Side-chain swaps in a nanobody against a DUF3293 protein

The target is a DUF3293 domain-containing protein from Nevskiaceae: MNIKIDRQKLEEAYNNTDYRVLLPRNALTLRIGEYDAAAESSLFKHCDIQESWAIITPCNPNSEKTDDDANLAALTRLRQELEVVGLRYFTAINQSPDGEWPEHGYLVADPEPAKAKALGRRYRQNAFVSGTKGEAPKLIWLL

The starting nanobody, numbered sequentially along its chain, is: QVQLQESGGGLVQPGGSLRLSCAASGTILSKNSVGWYRQAPGKERELVASIIIYDVKAYAESVEGRFTISRDNVKNTLYLQMNSLKPEDTAMYYCRDGLTDSWGQGTQVTVSS

Nothing here is measured; every structure and outcome is a computed prediction.

Does tryptophan in place of the binder's Tyr59 raise predicted binding? It does. Both residues hydrogen-bond backbone to backbone with target Lys4, but the larger indole at this CDR2 position also lies against target Lys4, Ile5 and Asp6. The added buried surface probably outweighs the losses, which include a salt bridge from binder Asp55 to target Lys9. This variant becomes the parent, the design on which further swaps are made.

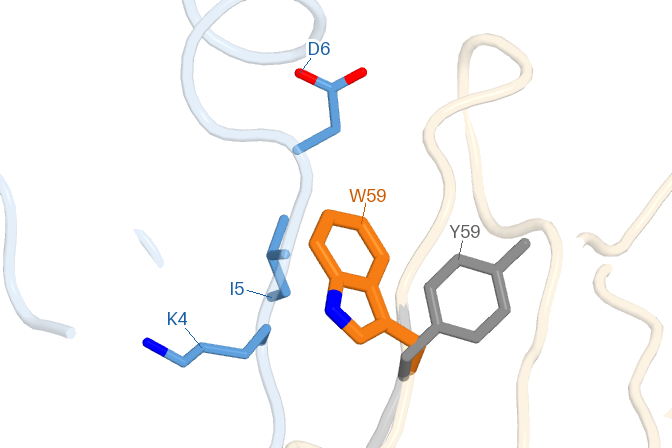
Tryptophan in place of Tyr59 beside target Lys4, Ile5 and Asp6, with the old side chain gray, the new one orange and target residues blue. Each close-up shows one of several predicted models, with close polar atoms joined by dashes; the description keeps to bonds found in a majority of the models.

Does arginine in place of the binder's Ser33, in CDR1, damage the interface? Yes, predicted binding suffers. Serine rests against target Glu64 and hydrogen-bonds to the backbone of Lys65. Arginine bonds to the backbone of target Ser63 and Glu64 instead, while binder Leu99 loses touch with target Thr66. The long side chain may unsettle the fit against this loop, and serine stays.

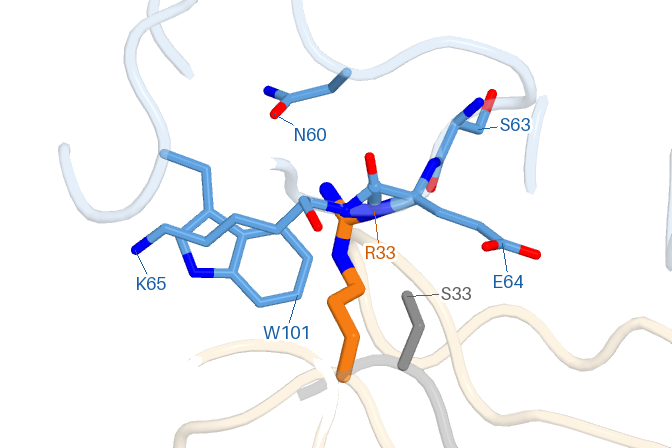
Arginine in place of Ser33, near target Ser63, Glu64 and Lys65.

Were the binder to carry arginine in place of Lys57, how would it fare? Likely on par with the parent, which is kept. This CDR2 position meets target Asp6 through a hydrogen bond between backbones, which either residue supplies.

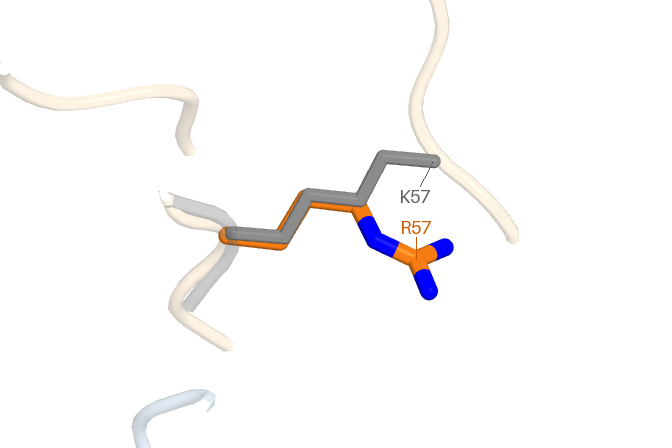
Arginine in place of Lys57, with no target residue near enough to draw.

Which better describes the variant with proline in place of Ser33, valine in place of Ile53 and asparagine in place of Val56: a stronger binder or a weaker one? A far weaker one, by prediction, and it is dropped. In the parent, Ser33 meets target Glu64 and Lys65, Ile53 meets target Ser63 and Trp101, and Val56 covers target Asp6, Lys9 and Leu10. The variant cannot be placed reliably on the target, and no single swap can be blamed.

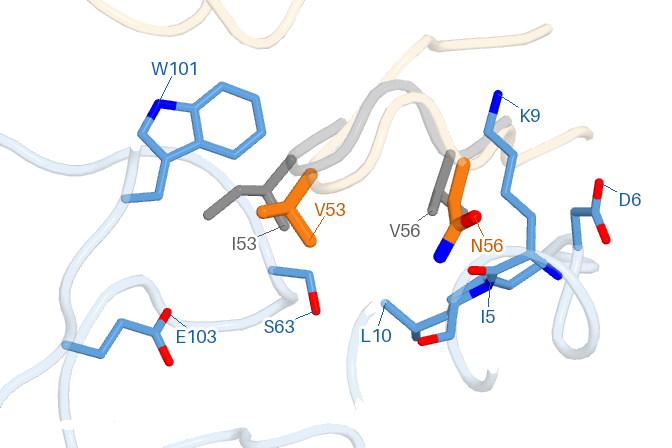
Valine in place of Ile53 and asparagine in place of Val56, laid onto the parent's pose near target Lys9, Leu10, Ser63 and Trp101.

Weaker or stronger: the binder with proline in place of Ile53, in CDR2? Much weaker in the prediction, so the parent stands. Proline still touches target Trp101 but gives up both the packing and the backbone hydrogen bond with target Ser63, plausibly because it has no amide hydrogen to donate. Next door, binder Tyr54 loses target Leu10 and Tyr14.

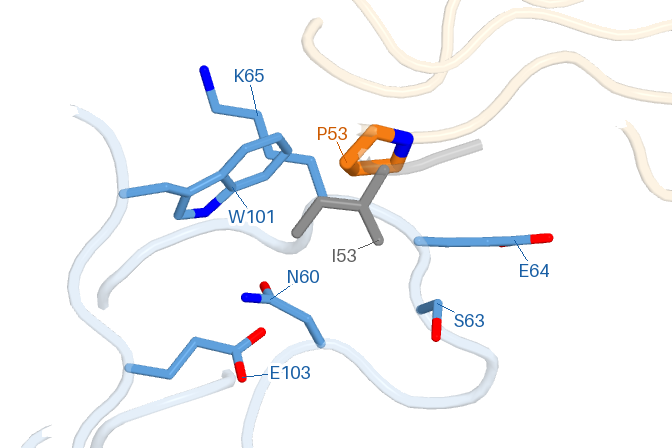
Proline in place of Ile53, near target Ser63 and Trp101.

Should you expect arginine in place of the binder's Tyr54 to leave binding intact, or change it? Expect it to stay about intact. The CDR2 tyrosine lies against target Leu10, Ala13, Tyr14 and Trp101. Arginine keeps Ala13 and Trp101 and hydrogen-bonds to target Thr17 and the backbone of Ala13 and Asn16. These polar gains may offset the reduced packing and a lost hydrogen bond from binder Asp55 to target Lys9. Tyrosine stays.

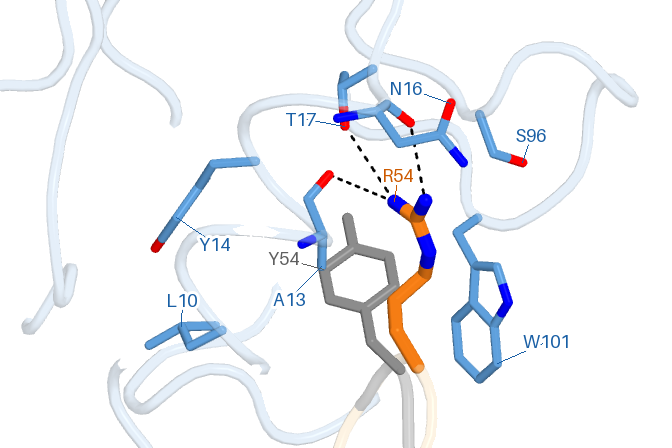
Arginine in place of Tyr54, near target Ala13, Asn16, Thr17 and Trp101.

Do glutamine in place of Ser33, tyrosine in place of Asp55 and tryptophan in place of Leu99 raise the binder's predicted affinity? They don't; they lower it sharply and are discarded. The original residues meet target Glu64 and Lys65 from CDR1, Lys9 from CDR2, and Lys65 and Thr66 from CDR3. All three replacements are larger, so crowding is possible, but there is no trustworthy model of the complex to show it.

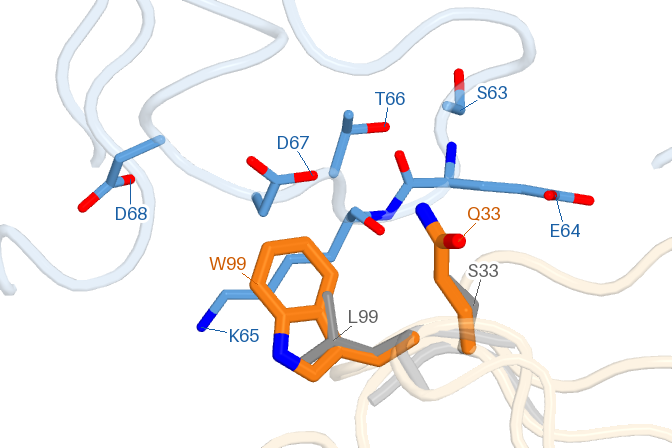
Glutamine in place of Ser33 and tryptophan in place of Leu99, laid onto the parent's pose near target Glu64, Lys65 and Thr66.

Can you tell whether methionine in place of the binder's Asp55 harms the interface? Yes, predicted binding suffers badly, and aspartate stays. The backbone hydrogen bond to target Lys9 survives, so the contacts don't explain the drop. A negative charge near that lysine may help even without a salt bridge, or aspartate may support the shape of CDR2.

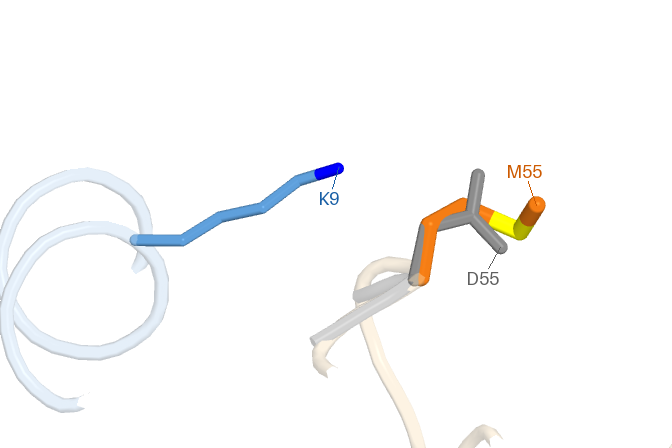
Methionine in place of Asp55, beside target Lys9.

How would the binder fare with leucine in place of Ile53? Likely better than the parent. Leucine keeps the backbone hydrogen bond to target Ser63 and the contacts with Ser63 and Trp101, and it also reaches target Asn60, Glu64 and Lys65. Moving the branch one carbon farther from the backbone seems to suit the contour of this loop. The variant becomes the parent.

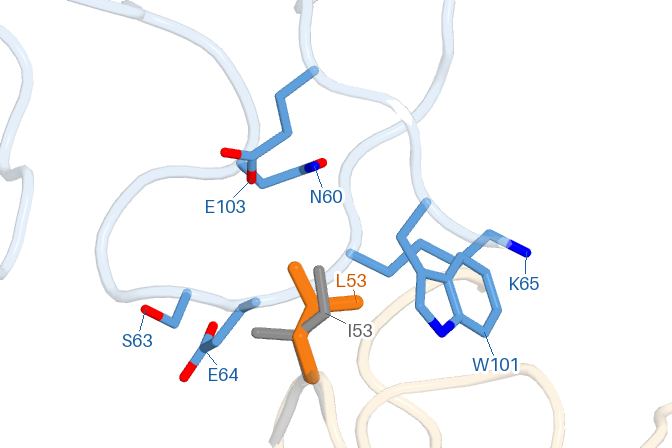
Leucine in place of Ile53, among target Asn60, Ser63, Glu64, Lys65 and Trp101.

Is the variant with glycine in place of Asn32, glycine in place of Leu53 and threonine in place of Asp55 a stronger binder or a weaker one? A far weaker one, as modelled, with no dependable bound structure. In the parent, which is kept, Asn32 only grazes target Lys65, Leu53 fits against the same loop and Asp55 bonds to target Lys9. Lost packing, lost charge and added flexibility could all contribute.

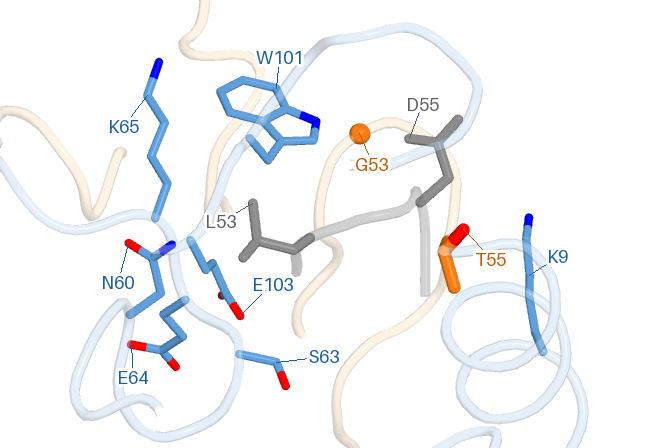
Glycine in place of Leu53 and threonine in place of Asp55, laid onto the parent's pose near target Lys9, Ser63 and Glu64.

Weaker or stronger: the binder with threonine in place of Lys57? Neither, by prediction, and the parent is unchanged. The backbone hydrogen bond to target Asp6 persists, as it does with arginine, suggesting that length and charge matter little here.

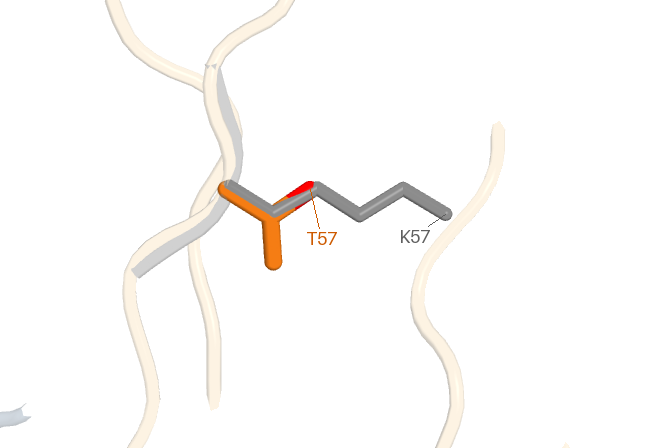
Threonine in place of Lys57, with no target residue close enough to show.

Should you expect methionine in place of Lys31, arginine in place of Ile52 and threonine in place of Lys57 to change the binder's affinity? Expect a change for the better, making this the new parent. Positions 31 and 57 keep their backbone hydrogen bonds to target Lys65 and Asp6. Arg52, in CDR2, lies against target Ser63 and Glu64 as isoleucine does, but adds a salt bridge to Glu64 and a hydrogen bond to the backbone of target Asn62. Binder Val56 also gains target Ile5. Arginine is a plausible source of the gain, though its effect is not separated from the other swaps.

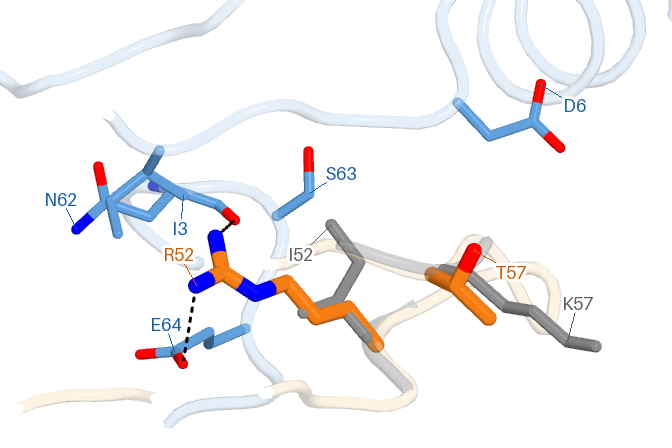
Arginine in place of Ile52 and threonine in place of Lys57, with target Asp6, Asn62, Ser63 and Glu64.

Does tyrosine in place of the binder's Trp59 raise predicted binding? It doesn't; it lowers it. The backbone hydrogen bond to target Lys4 remains, but this position's packing along Lys4, Ile5 and Asp6 disappears. The binder's own Glu64 regains contact with target Lys4, apparently too little to compensate. Tryptophan stays.

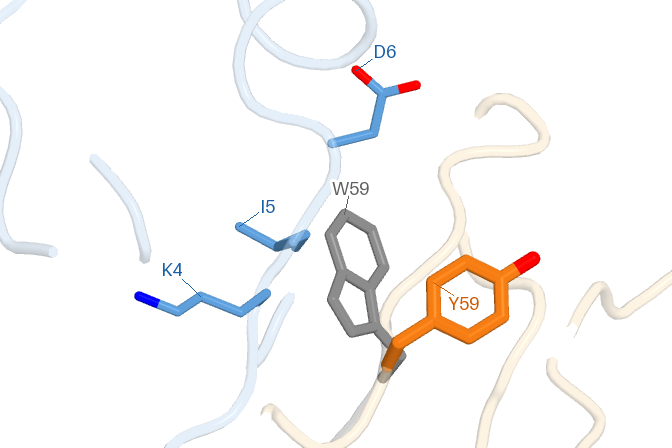
Tyrosine in place of Trp59, beside target Lys4, Ile5 and Asp6.

Do glutamate in place of Arg52, glutamate in place of Asp55 and threonine in place of Ala58 damage the binder's interface? Yes, predicted binding suffers greatly, and the parent stands. Glutamate at 52 could repel target Glu64, arginine's partner, and threonine could crowd target Ile5, where Ala58 rests. Asp55 only brushes target Lys9 in this parent. With three swaps and no reliable complex, the cause remains uncertain.

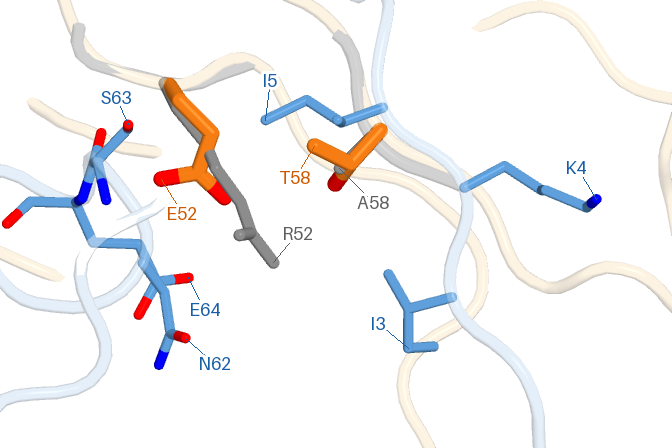
Glutamate in place of Arg52 and threonine in place of Ala58, laid onto the parent's pose near target Ile5, Asn62 and Glu64.

Were the binder to carry proline in place of Tyr54, glutamine in place of Ala58 and tyrosine in place of Trp59, how would it fare? Likely far worse than the parent, which is kept. The original residues cover target Leu10, Ala13 and the stretch from Lys4 to Asp6, and the variant finds no convincing placement. Tyrosine at 59 is unfavorable alone; a stiffened loop or crowding at target Ile5 may add to the loss.

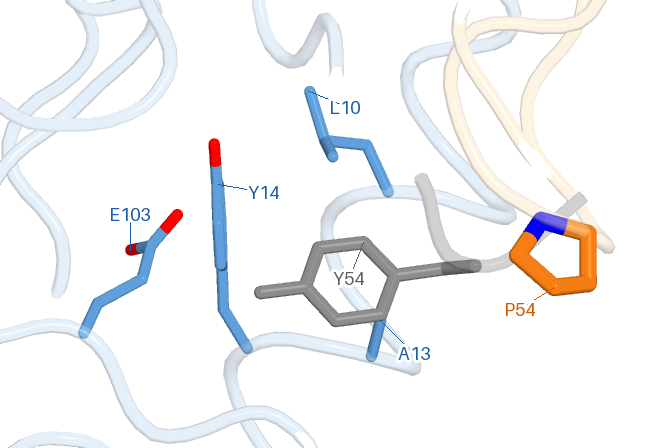
Proline in place of Tyr54, laid onto the parent's pose near target Leu10, Ala13 and Tyr14.

Does isoleucine in place of Leu53 make a stronger binder or a weaker one? A weaker one, as computed, so leucine stays. Isoleucine holds the backbone hydrogen bond to target Ser63 but loses target Asn60 and Glu64. Binder Met31 and Ser33 also lose their hydrogen bonds to target Lys65, suggesting that leucine's shape helps seat CDR1 too.

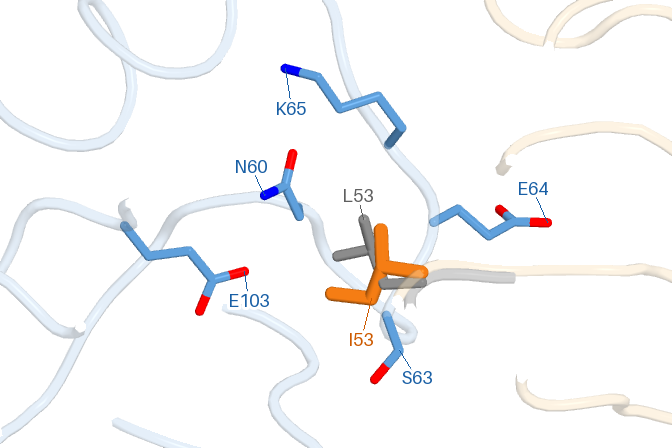
Isoleucine in place of Leu53, near target Asn60, Ser63, Glu64 and Lys65.

Weaker or stronger: the binder with glycine in place of Arg52? Far weaker, by prediction, and arginine stays. Glycine only grazes target Ser63, forfeiting the salt bridge to Glu64 and the hydrogen bond to Asn62. Binder Leu53 and Leu99 also lose target Glu64 and Lys65, respectively. The side chain seems to anchor this region, though glycine removes bulk and charge at once.

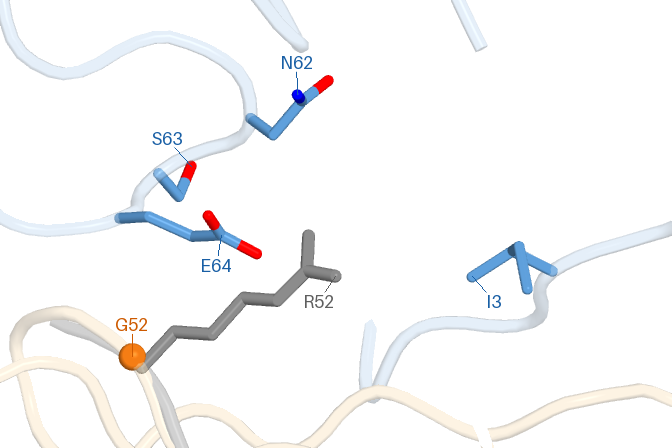
Glycine in place of Arg52, near target Asn62, Ser63 and Glu64.

The best design overall carries Met31, Arg52, Leu53, Thr57 and Trp59, and is predicted to bind far better than the start, with a confidently modelled interface: QVQLQESGGGLVQPGGSLRLSCAASGTILSMNSVGWYRQAPGKERELVASIRLYDVTAWAESVEGRFTISRDNVKNTLYLQMNSLKPEDTAMYYCRDGLTDSWGQGTQVTVSS

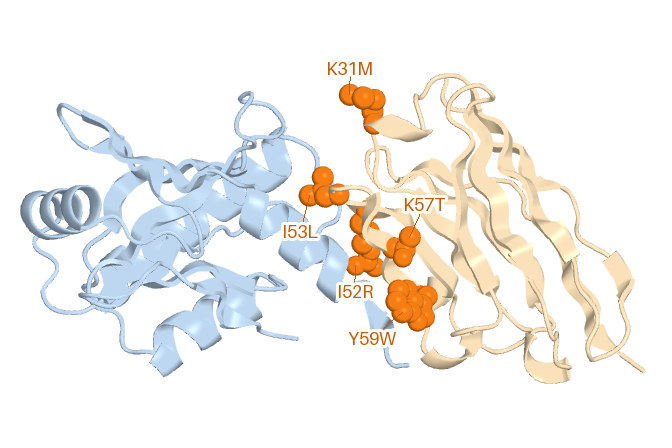
The final complex, with the target pale blue, the binder pale orange and the side chains that differ from the start as orange spheres.

The predictions favor a binder whose CDR2 holds two parts of this target. Along the target's N-terminal segment, binder positions 57 and 59 supply backbone hydrogen bonds. Position 57 accepts lysine, arginine or threonine, while 59 does better with tryptophan's broad ring than with tyrosine. Against the target loop from Asn60 to Lys65, the favored binder residues are arginine at 52, paired with target Glu64, and leucine at 53, supported by a small serine at 33.

Aspartate is worth keeping at binder position 55 despite its sparse contacts, and 54 tolerates tyrosine or arginine against the target helix. Binder Val56, Ala58 and Leu99 provide nonpolar packing, though none is tested alone. The predictions argue against arginine at 33, glycine at 52, proline at 53 and methionine at 55 and, less certainly, against an acidic side chain facing target Glu64.